Engineer: How does a small helical protein grip a site where leucines and aromatic rings lie between acidic side chains and the backbone of a strand? The target is a bacterial GIY-YIG domain-containing protein, and the minibinder has 93 residues.

Target: MKAYMYILLCSNGQYYVGSTKNLEKRLEEHQMGNGSNFTKKHLPVKLMYFEEFDSITLAFRREKQIQNWSQGKKEALIKGDIALLKKLSNS

Starting binder: MSERERRIRRFLRMLAASVGMFEKKSKDEREVYRDTQRLVELFRKGRIEELREAVKEKIEKYKRIEPNLESRGKIAARIFVRGAKRLLRELEQ

Here is the predicted structure of the unmutated complex.
Amino acid sequence: MKAYMYILLCSNGQYYVGSTKNLEKRLEEHQMGNGSNFTKKHLPVKLMYFEEFDSITLAFRREKQIQNWSQGKKEALIKGDIALLKKLSNS
Amino acid sequence: MSERERRIRRFLRMLAASVGMFEKKSKDEREVYRDTQRLVELFRKGRIEELREAVKEKIEKYKRIEPNLESRGKIAARIFVRGAKRLLRELEQ
């Protein structure tokens, strides 16, 4: 059964990180204002990034890892800029 | 505008909003976006029968090709199919 960690860009310029077993359903919930209090207040949202996992446990673990990253590290991940991500993680 | 047309517009707007969440960086994401915009244009022009047929065609297209799309394209296609099926139910009433 597939699961996902994902990153949304909200209208206020902030990132929302989540995990789910059903990405398309969860994205629709966010867009309709039924996703979370944070995304509800800052619609519209854009899907910036996601990673696929074999279980929701793995996806949730990834969510919690990334949730605490700086905005700069999240942006580096989203862009696929591995060198920048390493630099930001080492400084 | 009739009640039916208002419901069709609502579901089409929901579909467009859901597809609009994608950045359109990949070829596959851009194609889903373009197909969605064609549907919006048909509705805007009042071409409701053409809209119904186009929705049916695109659902079948994306169901057929989705397994072969890259990962972002697969999600975009699934989003499209979910919204398009709801839209089709309204168009067939």

Analyst: Every structure and effect here comes from a computed assessment of the interface, not from measurement. Each candidate is compared with the parent sequence, the best design so far.

Engineer: Binder Met21, in helix 1, touches target Leu27 and Gln31 and pairs backbones with Leu47. Is Met21→Arg expected to increase affinity?

Analyst: No, a large decrease is expected. The binder sits differently, and Arg21 finds no lasting partner. A charge probably suits this partly nonpolar spot poorly.

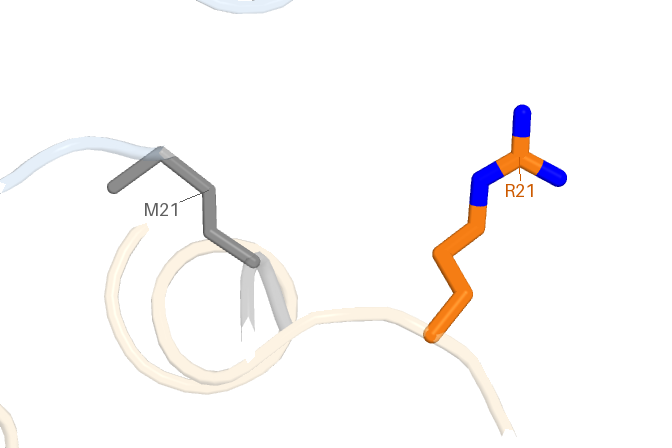
Met21→Arg, with the old binder overlaid on the new pose: old side chain gray, new orange, and target residues blue, though none is near enough to appear here. Only one of the repeated predictions is pictured each time, with dashes for its possible hydrogen bonds; a bond that most other predictions lack is treated as absent in the text.

Engineer: Binder Ile75, in helix 4, rests against target Tyr4, Leu23 and Phe50. Does Ile75→Trp do anything to binding?

Analyst: Yes, it greatly weakens predicted binding, and no reliable arrangement emerges. The indole may be too large for this patch.

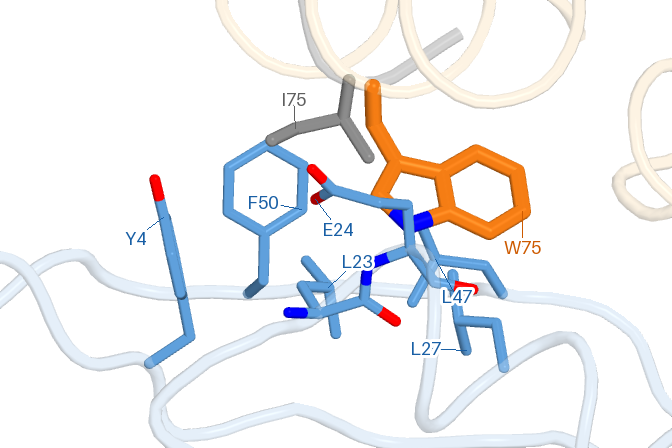
Ile75→Trp, overlaid on the earlier pose near target Tyr4, Leu23 and Phe50.

Engineer: Binder Met21 lies against target Leu27 and Gln31, while binder Arg72, in helix 4, touches target Phe50 and hydrogen-bonds to Leu47's backbone. Will Met21→Tyr with Arg72→Tyr engage the target more strongly?

Analyst: No, far less strongly in the prediction, and the placement becomes uncertain. Rigid rings may not fit where flexible chains do, but either mutation could be responsible.

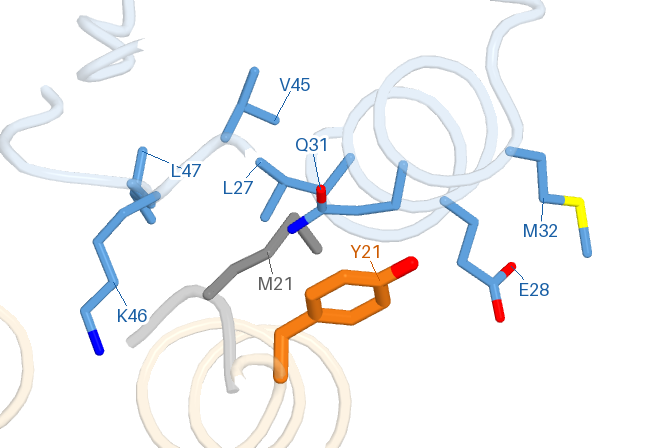
Met21→Tyr near target Leu27, Gln31 and Leu47.

Engineer: Binder Phe22 touches target Leu47. Binder Arg82, in helix 4, meets target Glu24 and Lys25 and forms a salt bridge with Glu28. Does Phe22→Trp with Arg82→Lys cost us anything?

Analyst: Yes, much of the predicted binding is lost, with no convincing complex. Tryptophan's bulk or lysine's shorter reach could be the cause.

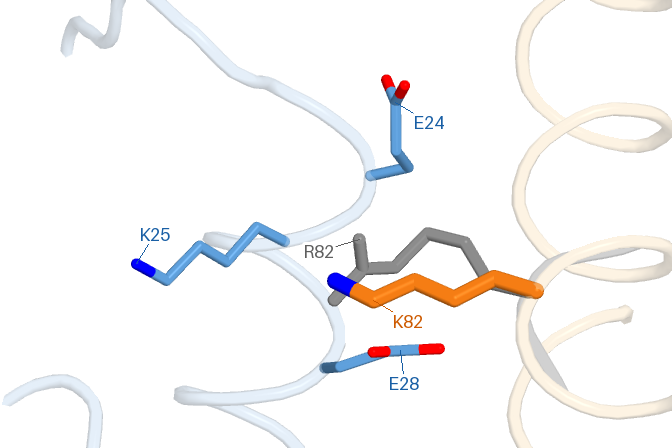
Arg82→Lys, overlaid on the earlier pose beside target Glu24, Lys25 and Glu28.

Engineer: Binder Glu23, in helix 1, leans on target Met48. Would Glu23→Gly be expected to bind less well than the parent sequence?

Analyst: No, much better binding is predicted, and this becomes the parent sequence. Gly23 only grazes target Ile78, but the binder shifts. Its Phe11 reaches target Met32, its Met14 meets target Gln31, and its Ala17 trades contact with Gln31 for a backbone hydrogen bond to target Leu47. Binder Gly20 and Met21 release target Lys46 and Leu27, respectively. Removing a carboxylate from nonpolar surroundings, or freeing the backbone, may let helix 1 settle better.

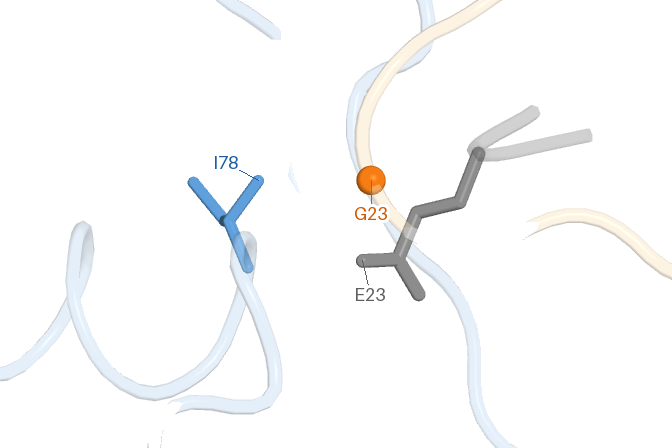
Glu23→Gly near target Ile78, with the old binder overlaid on the new pose.

Engineer: Binder Arg82 still bridges to target Glu28 and touches Glu24 and Lys25. Rate Arg82→Asn as positive, negative or null for predicted affinity.

Analyst: Negative, most likely. Asn82 hydrogen-bonds to target Glu28 and the Glu24 backbone. Binder Ile79 gains target Leu23, while binder Ser18 loses target Leu27. Neutral hydrogen bonds apparently cannot replace the salt bridge.

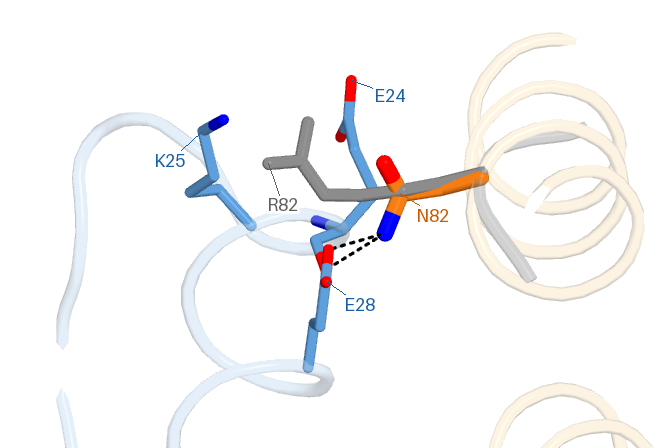
Arg82→Asn beside target Glu24, Lys25 and Glu28.

Engineer: Binder Arg72 now touches target Phe50 and bonds to its backbone, and binder Arg82 pairs with target Glu28. Is Arg72→Phe with Arg82→Trp expected to increase affinity?

Analyst: No, a steep decrease is expected, without a dependable docking position. Losing either arginine's polar interactions could explain it.

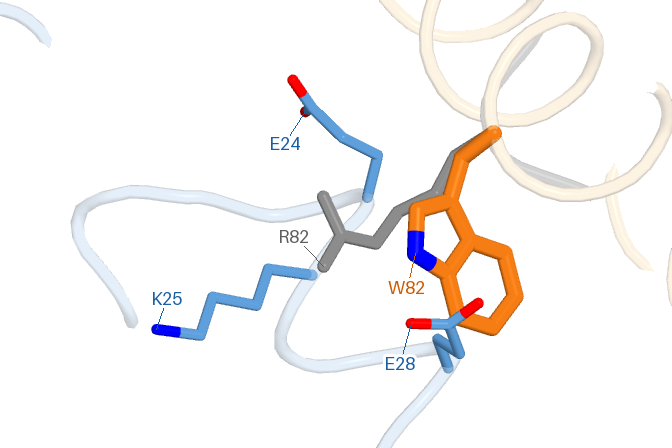
Arg82→Trp, overlaid on the earlier pose beside target Glu24, Lys25 and Glu28.

Engineer: Binder Met14, in helix 1, contacts target Gln31 and Met32. Binder Ile79, in helix 4, contacts target Glu24 and Leu27. Does Met14→Ile with Ile79→Phe affect binding at all?

Analyst: Yes, it sharply weakens modelled binding and leaves the pose unresolved. Both positions stay hydrophobic, so shape probably matters at one or both.

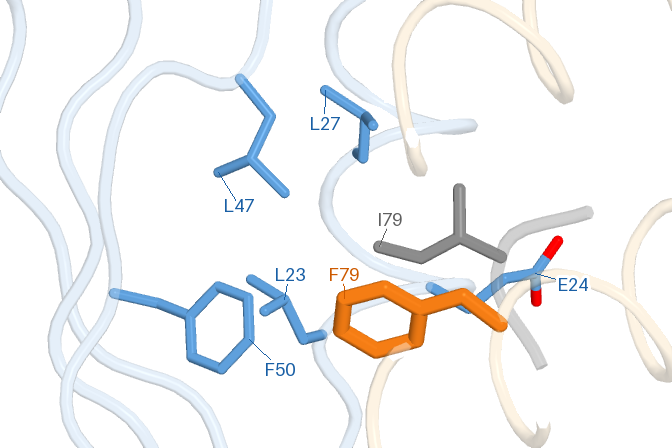
Ile79→Phe near target Leu23, Glu24 and Leu27.

Engineer: Binder Ile75 sits against target Tyr4 and Phe50, and binder Arg78, a turn along, against target Glu24. Will Ile75→Val with Arg78→Ala let the binder engage more strongly?

Analyst: No, much weaker engagement is predicted, with no trustworthy placement. Both side chains shrink and a positive charge near the acidic helix disappears, but this pair alone cannot separate those effects.

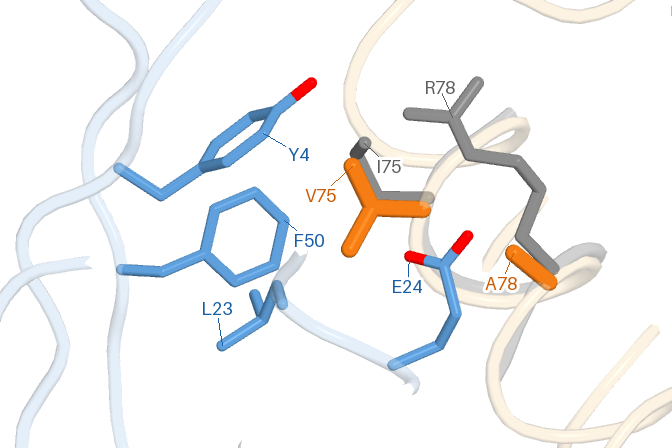
Ile75→Val and Arg78→Ala, overlaid on the earlier pose near target Tyr4, Glu24 and Phe50.

Engineer: Does Ile75→Val alone, against those same target Tyr4 and Phe50 rings, cost us anything?

Analyst: No, it gains predicted binding and joins the parent sequence. Val75 keeps both aromatic contacts, while binder Ile79 gains target Leu23 and binder Ser18 loses target Leu27. The smaller side chain may seat helix 4 more comfortably. This also points to Arg78→Ala as the damaging half of the previous pair.

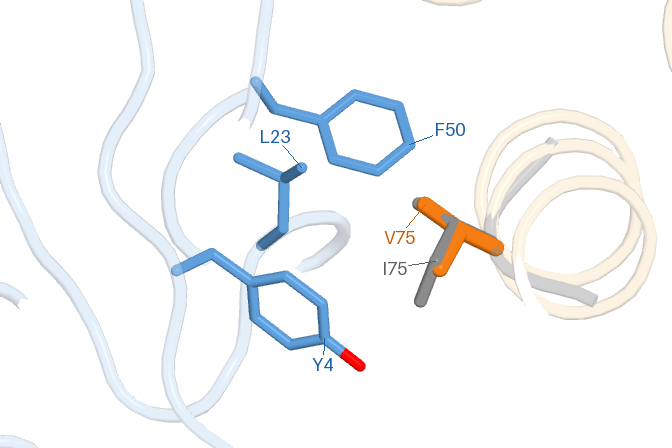
Ile75→Val beside target Tyr4, Leu23 and Phe50.

Engineer: Binder Ala17 pairs backbones with target Leu47, and binder Asp28, in helix 2, has no consistent target contact. Is weaker binding predicted for Ala17→Gly with Asp28→Glu?

Analyst: No, better binding is predicted, and both mutations are carried forward. Gly17 keeps the backbone bond, and the binder's Glu28 still lacks a stable partner. Binder Met14 adds a backbone hydrogen bond with target Gln31. Binder Met21 gains target Met48 and Tyr49, as binder Phe22 leaves Met48. Removing a methyl group may ease helix 1 against the strand, though neither mutation is isolated.

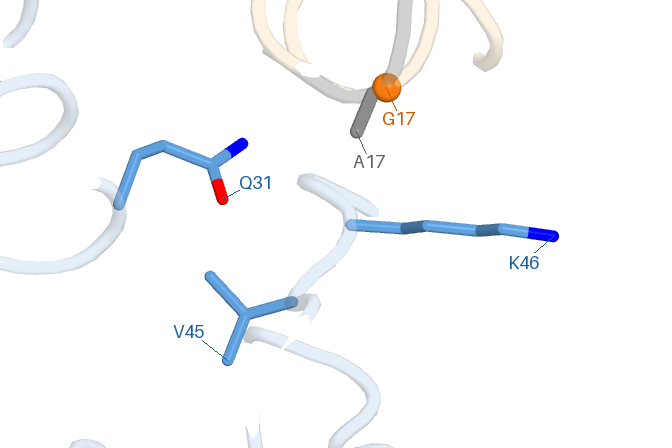
Ala17→Gly near target Gln31, Val45 and Lys46.

Engineer: Binder Met14 now has that bond as well as its packing against target Gln31 and Met32. Is Met14→Thr positive, negative or null for predicted affinity?

Analyst: Strongly negative, most likely, and the complex becomes ill-defined. Short, branched threonine probably cannot cover the surface that methionine reaches, which may also apply to the earlier isoleucine.

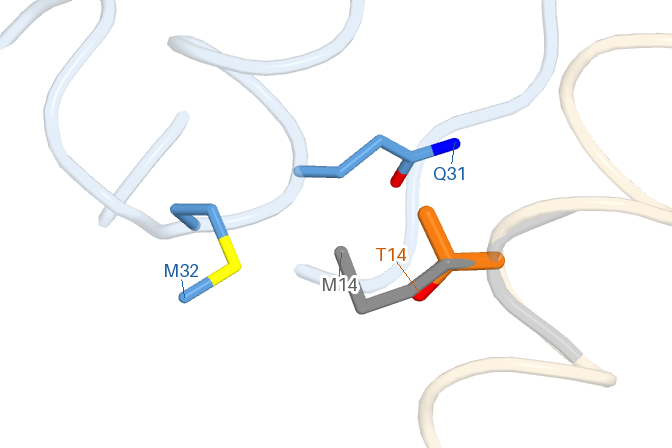
Met14→Thr, overlaid on the earlier pose beside target Gln31 and Met32.

Engineer: Binder Arg86, in helix 4, only brushes target Glu28 and Met32. Is Arg86→Leu expected to increase affinity?

Analyst: No, a decrease is expected. The binder docks differently, with Leu86 against target Tyr4 and Phe50. An added hydrophobic side chain may encourage a competing arrangement, and losing charge near target Glu28 may contribute.

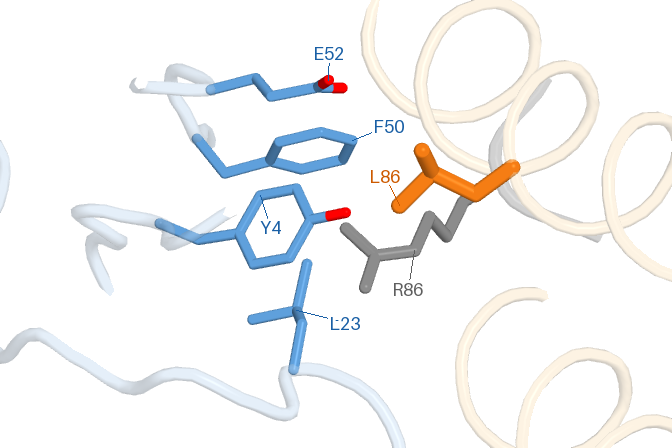
Arg86→Leu near target Tyr4 and Phe50, with the old binder overlaid on the new pose.

Engineer: In the current parent sequence, binder Ser18 touches target Leu27 and hydrogen-bonds to Gln31. Does Ser18→Ile do anything to binding?

Analyst: Yes, it greatly weakens computed binding. Ile18 touches both residues but loses the hydrogen bond. Binder Gly17 also loses its bond to target Leu47, and binder Ile79 leaves target Leu23. The extra bulk plausibly wedges helix 1 away from the strand.

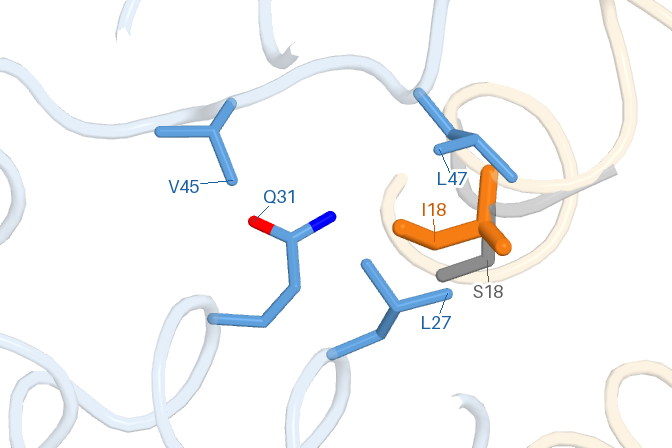
Ser18→Ile near target Leu27, Gln31 and Leu47.

Engineer: Binder Arg82 forms its salt bridge with target Glu28, which binder Arg86 skims. Will Arg82→Glu with Arg86→His engage the target more strongly?

Analyst: No, far less strongly by prediction, and no credible pose remains. Repulsion between binder Glu82 and the target's glutamates is a likely reason, though His86 may share the blame.

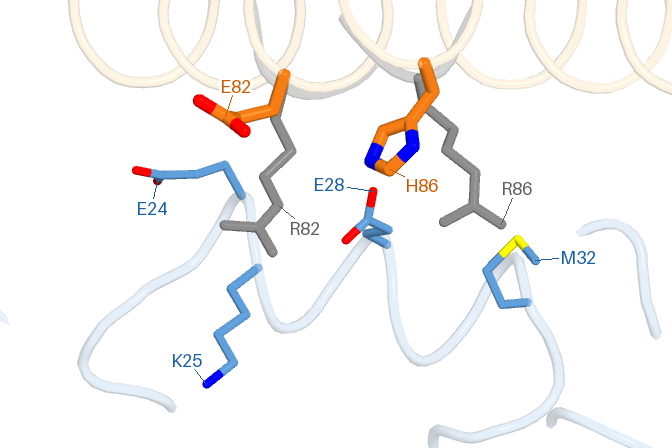
Arg82→Glu and Arg86→His, overlaid on the earlier pose near target Glu24, Glu28 and Met32.

Engineer: Binder Phe22, in helix 1, now rests on target Phe50. Does Phe22→Gly cost us anything?

Analyst: No real cost; predicted binding roughly holds, and the parent sequence stays unchanged. Gly22 makes only glancing contact with target Leu47, Met48 and Ile78, and binder Met21 loses target Leu47, Tyr49 and Phe50. The contacts do not explain why these losses are tolerated.

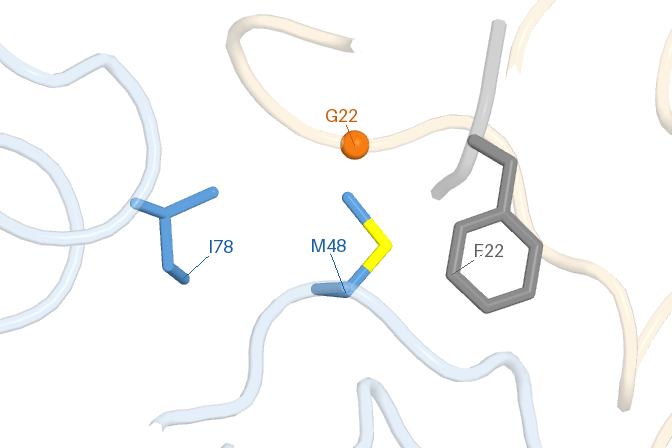
Phe22→Gly near target Met48 and Ile78, with the old binder overlaid on the new pose.

Engineer: Which design comes out best overall?

Analyst: The one carrying Ala17→Gly, Glu23→Gly, Asp28→Glu and Ile75→Val. It is predicted to bind far better than the start, with a confidently modelled interface.

Final binder: MSERERRIRRFLRMLAGSVGMFGKKSKEEREVYRDTQRLVELFRKGRIEELREAVKEKIEKYKRIEPNLESRGKVAARIFVRGAKRLLRELEQ

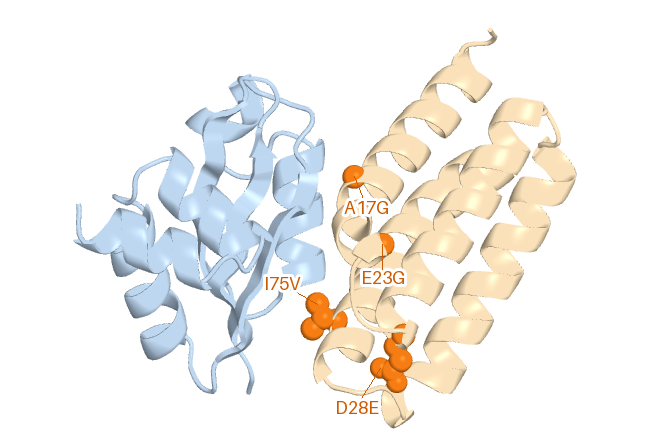
The final complex, with the target pale blue, the binder pale orange and side chains that differ from the start as orange spheres.

Engineer: What does this target want from a binder?

Analyst: On helix 1, the predictions favor small residues among long hydrophobic ones. Glycine suits position 23, Gly17 bonds to the backbone of target Leu47, and Ser18 offers a compact hydrogen-bonding partner for target Gln31. Binder Phe11 and Met14 cover target Met32, while binder Met21 lies along the target strand from Leu47 to Phe50. The ring at binder position 22 appears dispensable.

On helix 4, they favor modest aliphatic side chains flanked by arginines. Val75 fits target Tyr4 and Phe50, and Ile79 meets target Leu23 and Leu27. Binder Arg78 and Arg82 pair with target Glu24 and Glu28, while binder Ser71 and Arg72 hydrogen-bond to target Glu52 and the Phe50 backbone.

In the binder, they disfavor bulk at 18 or 75, a short branched residue at 14, arginine at 21, leucine at 86, and loss of the positive charges facing the target's acidic helix.